# Side-chain changes in a minibinder against isopentenyl-diphosphate delta-isomerase

The target was isopentenyl-diphosphate delta-isomerase from Bacteroidota.

Target sequence: MESGNEYVILVNERDEPRGFMEKLPAHKGGKLHRAFSVFIFNSKGEMLLQQRAAGKYHSALLWSNACCSHPAPYSDLSNSAVRRLEKEMGIICQLKPAFHFTYKAELENGITEHEFDHVFVGVSDETPSPDKNEVENWRWISIEELVSEITKSPEKFTEWFRICYVKAVNSFNDIFHHGKILQL

Starting binder: SFPMKFKVTKRKGKFEVKFLEVDDDVTDEDKQSFVNVIQSLNDEQLKNFMKQFAPDGEYELTEDNQ

Predicted starting complex, target first:
Amino acid sequence: MESGNEYVILVNERDEPRGFMEKLPAHKGGKLHRAFSVFIFNSKGEMLLQQRAAGKYHSALLWSNACCSHPAPYSDLSNSAVRRLEKEMGIICQLKPAFHFTYKAELENGITEHEFDHVFVGVSDETPSPDKNEVENWRWISIEELVSEITKSPEKFTEWFRICYVKAVNSFNDIFHHGKILQL
Amino acid sequence: SFPMKFKVTKRKGKFEVKFLEVDDDVTDEDKQSFVNVIQSLNDEQLKNFMKQFAPDGEYELTEDNQ
Repeated sequence: MESGNEYVILVNERDEPRGFMEKLPAHKGGKLHRAFSVFIFNSKGEMLLQQRAAGKYHSALLWSNACCSHPAPYSDLSNSAVRRLEKEMGIICQLKPAFHFTYKAELENGITEHEFDHVFVGVSDETPSPDKNEVENWRWISIEELVSEITKSPEKFTEWFRICYVKAVNSFNDIFHHGKILQL
Repeated sequence: SFPMKFKVTKRKGKFEVKFLEVDDDVTDEDKQSFVNVIQSLNDEQLKNFMKQFAPDGEYELTEDNQ
């Protein structure tokens, strides 16, 4: 059971702050709150996946992006994402903002995810050192294999991952293609 | 805009919050959650919090000397 001391930032549809609520009540009440998702790609263009730990309150054992969480009210969003990636996956990586989207999903155990989700992308070749309490397993996967697996077995992936992974791949290509120094 | 206007005072190492004006839909639970967040912060975190949640200067921060 998650701690009752962790607060999320309640927001409206324009990501304007409206207040704070403890994490579990916010999820049980389906309150729109700020969140982030981190996608990491290696130098071969493969995506890092995590498998959520068996003890997670919802979506246990499903595959997802590198990490997801909620920004602390007292920290900026980007720093919250960088710190969470290091804590949960053991990866130290610069992150670039890519896009945002709002989603609402009814999950098990009376949980509703209703998030204004900020998506970040980064590049790393580091081997993950995951927090065993949060992460069951991890792997690098080529985009071709990922599309095939999601098509054949979508139930093995988290709902938010299925919604946003295509746009995350496109954002990675756009951001890191445009950010490279051209040798002409 | 943020639905609460407030002052923050630091007294004997703890932050105290006084609400000046709140929107009609703000509950006592909303106020308590806000106070709980403020009281969990150190000085630098409060500065960052104020920049994020009161960008138009709808707050006062004062310190009480010992």

Every structure here was modeled, so read each effect on binding as a prediction, not a measurement.

## The helices facing target F20, P73 and Y74

Round 1 made the substitutions V37I and N48A. The binder's V37, in helix 1, rested against target Y7, F20 and P73, while N48, in helix 2, grazed target Y74. The binder bearing both was predicted to stick worse than the parent sequence, meaning the best design so far, which was replaced only when a variant beat it. Both new residues kept the old partners, so the contacts did not explain the drop.

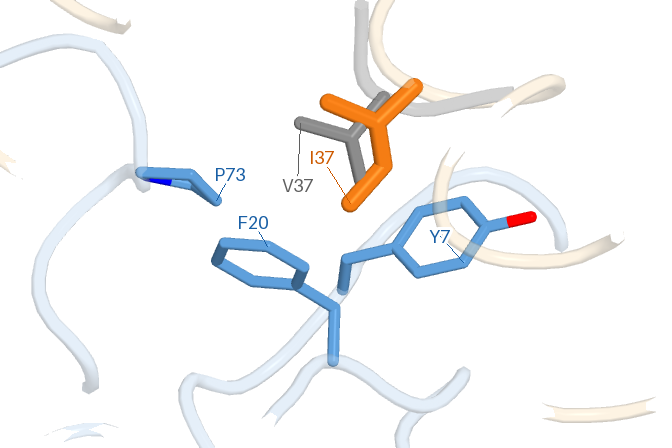
V37I beside target Y7, F20 and P73, with the old side chain gray, the new one orange and target residues blue. Here and below, any dashes link polar atoms that lie close in one sampled model; the discussion ignores those that don't recur across predictions.

Round 2 combined P3R and F49Y. Binder P3 lay against target R18, and F49, in helix 2, against target F20 and P73. Under this pair, predicted affinity fell sharply. The variant could not be placed reliably on the target. A positive charge near R18 or a hydroxyl in a nonpolar contact could each have been costly.

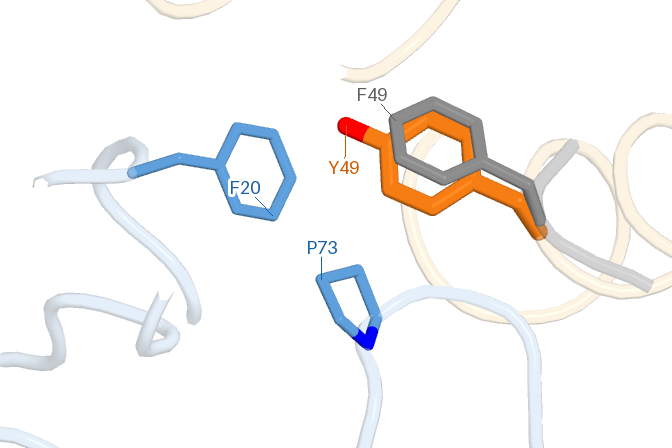
F49Y with target F20 and P73, the variant laid onto the earlier design's pose.

Round 3 tried N48D alone, at the asparagine that skimmed target Y74. Swapping in aspartate left modeled binding about level with the parent sequence. D48 also just skimmed Y74, suggesting that this rim position could tolerate a negative charge but had no use for it.

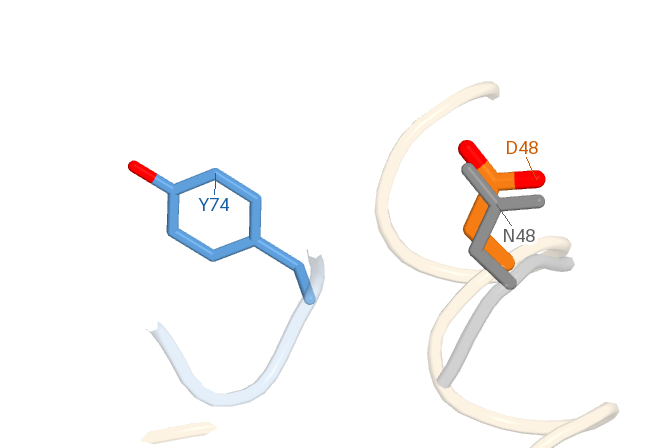
N48D next to target Y74.

Round 4 put F49P and Q52N into helix 2. F49 had covered target F20 and P73, and Q52 had hydrogen-bonded to the backbone of P73. Here the substitutions lowered predicted binding greatly, and no dependable bound arrangement emerged. Proline tends to break helices and asparagine has less reach than glutamine, so either may have contributed.

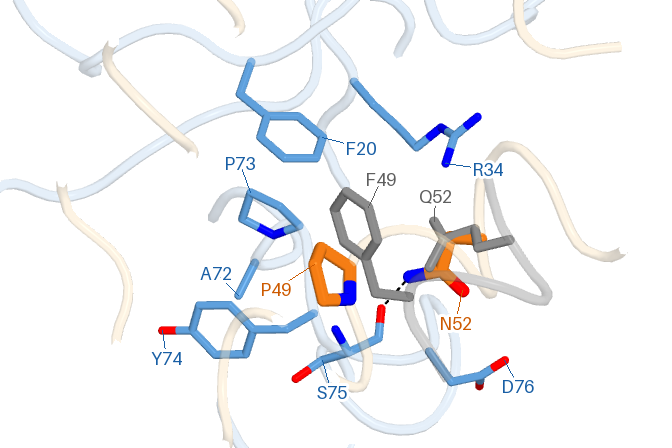
F49P and Q52N with nearby target residues, including F20, P73, Y74 and S75.

Round 5 paired V37G with Q52W, changing the valine against target Y7, F20 and P73 and the glutamine bonded to the P73 backbone. The binder carrying them was expected to hold on far worse than the parent sequence. Its placement was too uncertain to read contacts from. Glycine may have left a gap and loosened helix 1, while tryptophan may have been too bulky.

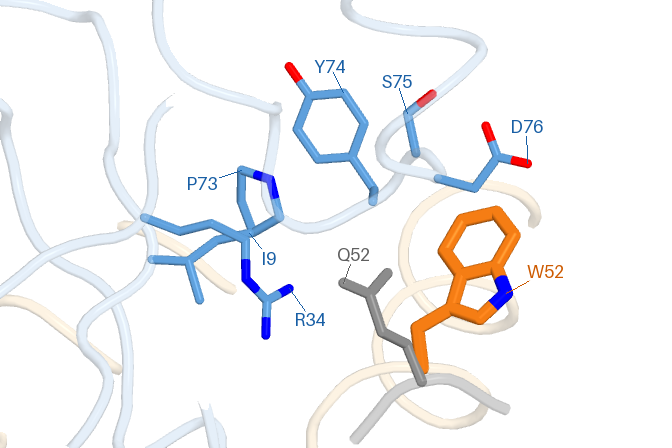
Q52W among target I9, R34, P73, Y74, S75 and D76.

## The N-terminal loop and the rim

Round 6 introduced F2N and N48Q. Binder F2 lay along target P17, R18 and G19, and N48 brushed target Y74. Under these substitutions, computed affinity moved downward.

N2 found no lasting partner, although Q48 settled against Y74. The binder also lost its S1 hydrogen bond and D23 salt bridge to target R18, and its N36 hydrogen bond to target Y7. Meanwhile, binder S33 gained packing and a hydrogen bond with target F20, and binder F34 reached target G19. Losing the F2 ring plausibly released the loop and shifted the interface, but N48Q could have shared the blame.

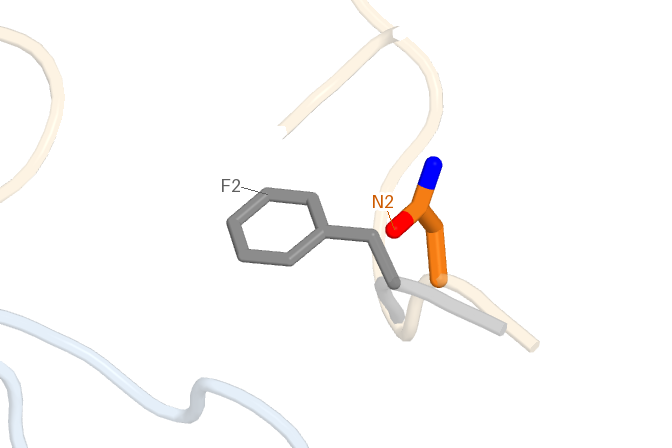
F2N, with the old binder laid onto the new pose and no target residue near enough to draw.

Round 7 brought S33A and E58Q. S33, in helix 1, lightly touched target Y7, F20 and M21, while E58, in strand 3, had no consistent target contact. Swapping these in gave a stronger predicted binder, which became the parent sequence. A33 only brushed Y7 and F20, and Q58 stayed out of the interface, so the contacts offered little explanation. Alanine's preference for helices or the removal of a negative charge might have helped.

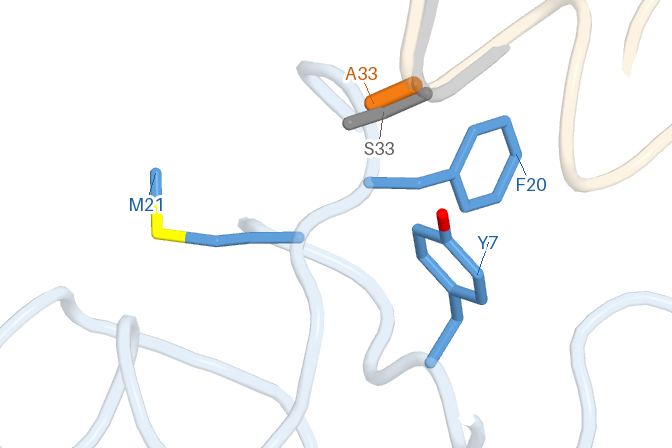
S33A near target Y7, F20 and M21.

Round 8 tested N48G, removing the side chain that grazed target Y74. Here glycine raised predicted binding and was carried forward. G48 hardly met Y74 itself, but the neighboring binder F49 now leaned on that ring. Since the similarly sized aspartate had changed little, clearing space may have let Y74 and F49 come together.

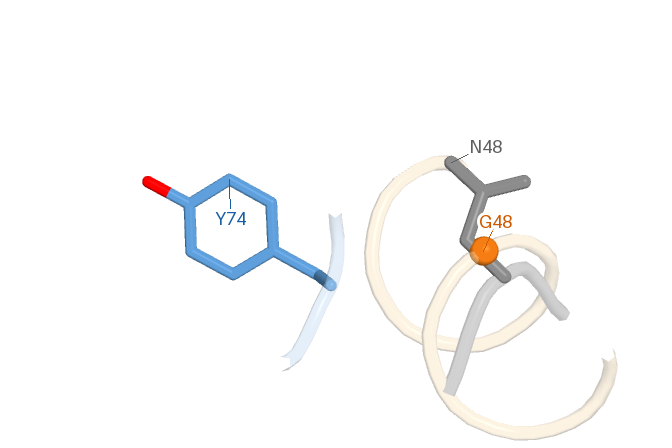
N48G beside target Y74.

## Around target P17, R18 and F20

Round 9 joined G48S to F53I. G48 sat at the fringe of target Y74, and F53, in helix 2, nestled among target I9, P17, F20 and P73. The binder bearing this pair was modeled as sticking far worse than the parent sequence. S48 hydrogen-bonded to the Y74 backbone, but I53 reached only P17 and F20, and binder Q52 lost its bond to P73. The smaller, branched isoleucine probably could not span the patch, though the serine's effect was not isolated.

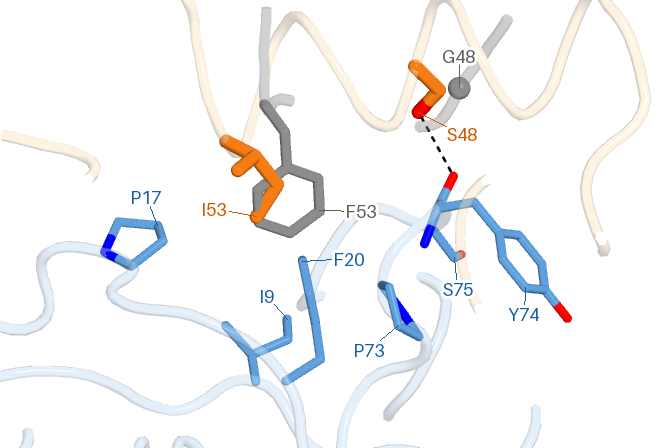
F53I and G48S with target I9, P17, F20, P73, Y74 and S75.

Round 10 made S1W, at the terminal serine that formed a backbone hydrogen bond with target R18. Under S1W, expected affinity declined. W1 made only glancing contact with target E16, P17 and R18, and the hydrogen bond was gone. This largely charged stretch apparently offered no pocket for a large ring.

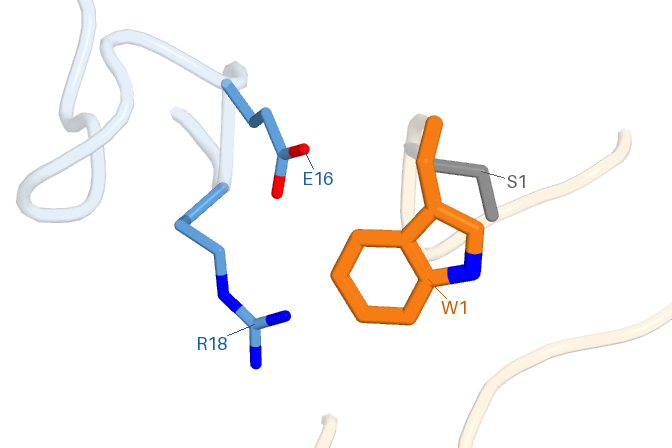
S1W alongside target E16 and R18.

Round 11 combined F34L and E60S. F34, in helix 1, pressed on target F20, whereas E60, in strand 3, had no regular partner on the target. With these swapped in, the binder ended up stronger in the prediction and became the parent sequence. L34 still met F20, S60 remained outside the interface, and binder A33 now packed against F20 too. Leucine may have let the helix sit closer, although removing the glutamate could also have mattered.

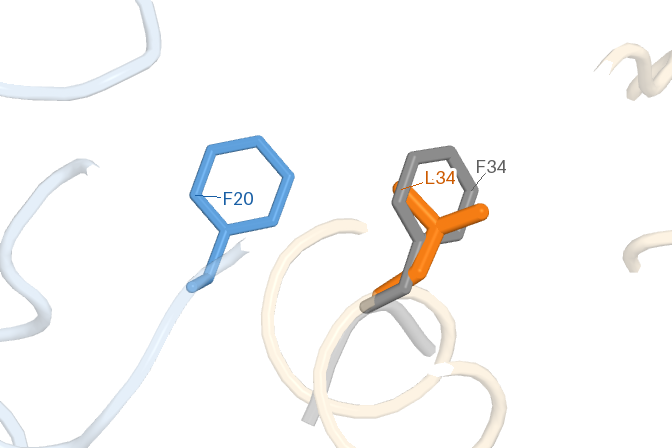
F34L against target F20.

## Target Y7 and the nonpolar patch beside it

Round 12 made N36R and V37L in helix 1. N36 both rested on and hydrogen-bonded to target Y7, and V37 contacted target Y7, F20 and P73. Here the pair kept computed binding roughly steady and was not retained. R36 traded Y7 for a salt bridge with target E22, L37 kept the valine's partners, and binder A33 lost its packing on F20. The gains and losses may have canceled.

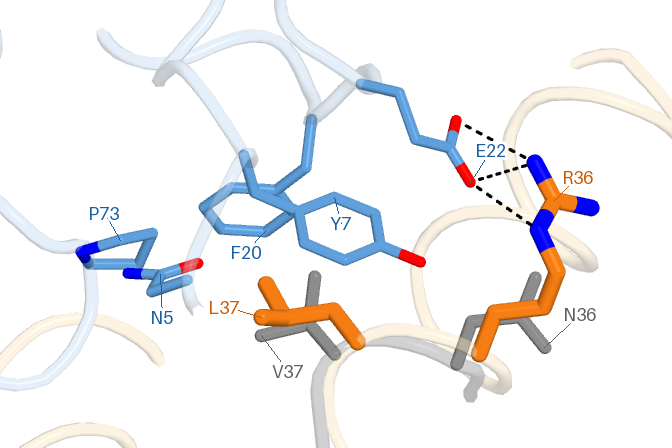
N36R and V37L with target N5, Y7, F20, E22 and P73.

Round 13 tried F2I and F53L. By then F2 stretched across target P17, R18, G19 and F20, while F53 covered target I9, P17, F20 and P73. The binder with both substitutions was predicted to grip far more weakly than the parent sequence. I2 retained only P17 and F20. L53 kept the phenylalanine's partners, yet binder Q52 lost its hydrogen bond to P73. Flat rings may have filled these sites better than aliphatic chains.

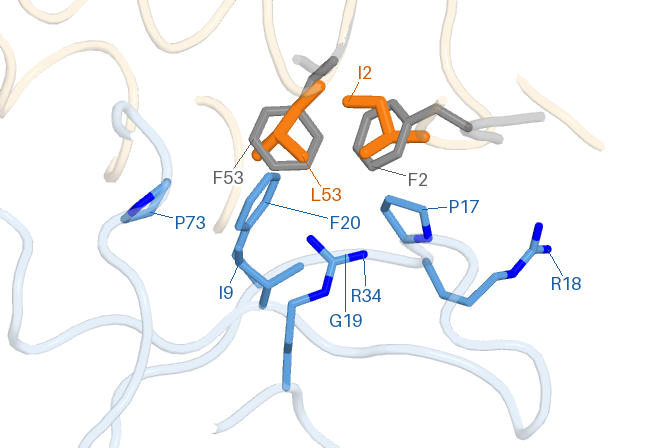
F2I and F53L with target residues including I9, P17, R18, G19, F20 and P73.

Round 14 paired A33G with F53V, changing the alanine on target F20 and the ring spanning target I9, P17, F20 and P73. Under these substitutions, modeled affinity dropped steeply. G33 merely skimmed target Y7 and F20, V53 let go of I9 and P73, and binder Q52 lost its bonds to the backbone of target P73 and S75. As with isoleucine and leucine, a smaller residue at 53 seemed to unsettle Q52, and glycine may have added to the cost.

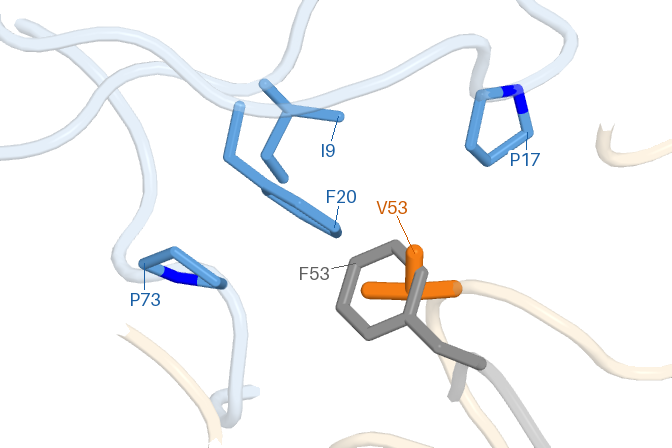
F53V facing target I9, P17, F20 and P73.

Round 15 made V37Q alone, at the valine seated against target Y7, F20 and P73. Swapping in glutamine produced a much weaker predicted binder. Q37 still touched Y7 and P73 but no longer F20. A polar amide likely suited these rings poorly, since burying it means giving up hydrogen bonds to water.

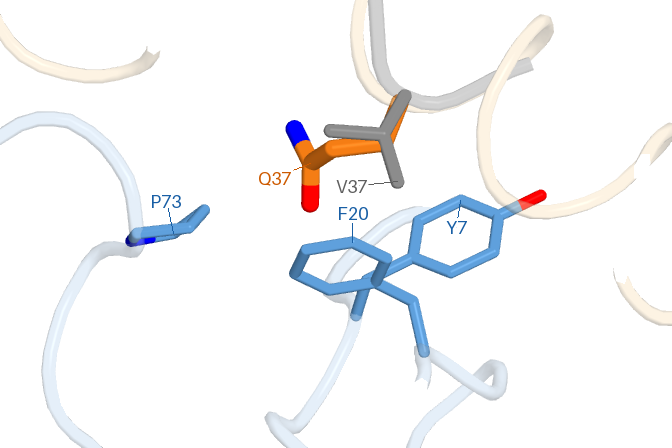
V37Q among target Y7, F20 and P73.

Round 16 combined A33K and F53W, again at the alanine on target F20 and the phenylalanine on target I9, P17, F20 and P73. Here the pair cut predicted binding by a wide margin. K33 lay against target F20 and M21. W53 kept I9, P17 and F20 and hydrogen-bonded to the P73 backbone, while binder N36 lost its bond to target Y7. Extra bulk at either position may have disturbed the fit more than the new contacts repaid.

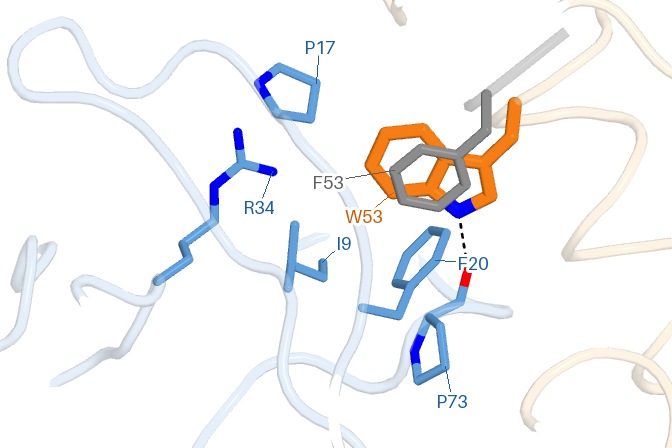
F53W with target I9, P17, F20, R34 and P73.

## The interface as a whole

The best design came from round 11. It carried S33A, F34L, N48G, E58Q and E60S, and was predicted to bind far better than the start, with a confidently modeled interface.

Final binder: SFPMKFKVTKRKGKFEVKFLEVDDDVTDEDKQALVNVIQSLNDEQLKGFMKQFAPDGQYSLTEDNQ

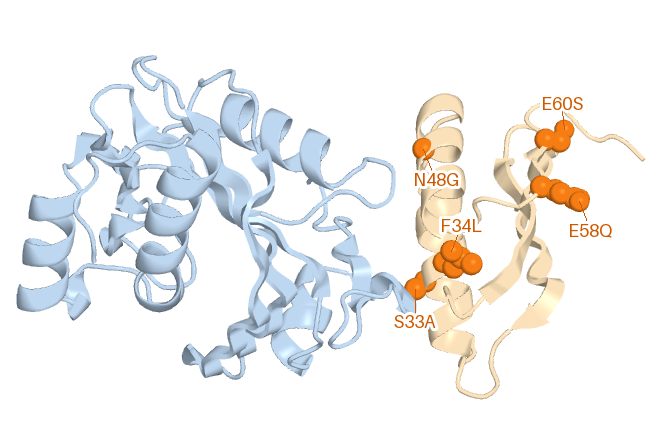
The final complex, with the target pale blue, the binder pale orange and side chains that differ from the start as orange spheres.

The predictions favored a close nonpolar fit around target F20 and P73, carried by binder V37, F49 and F53, with compact A33 and L34 alongside. Binder F2 covered target P17 through F20, while binder P3 packed on target R18 and D25 formed the salt bridge initially made by D23. Binder L41, Q45 and F49 met target Y74, where glycine was the preferred neighbor at binder position 48. Hydrogen bonds ran from binder N36 to target Y7 and from binder Q52 to the backbone of target P73 and S75.

The predictions argued most directly against glutamine at binder position 37 and tryptophan at position 1. They also favored leaving F2, F49, Q52 and especially F53 alone, though that evidence came from paired substitutions. Every variant replacing F53, whether with a smaller or a larger side chain, was predicted to bind far worse, even when it gained a hydrogen bond.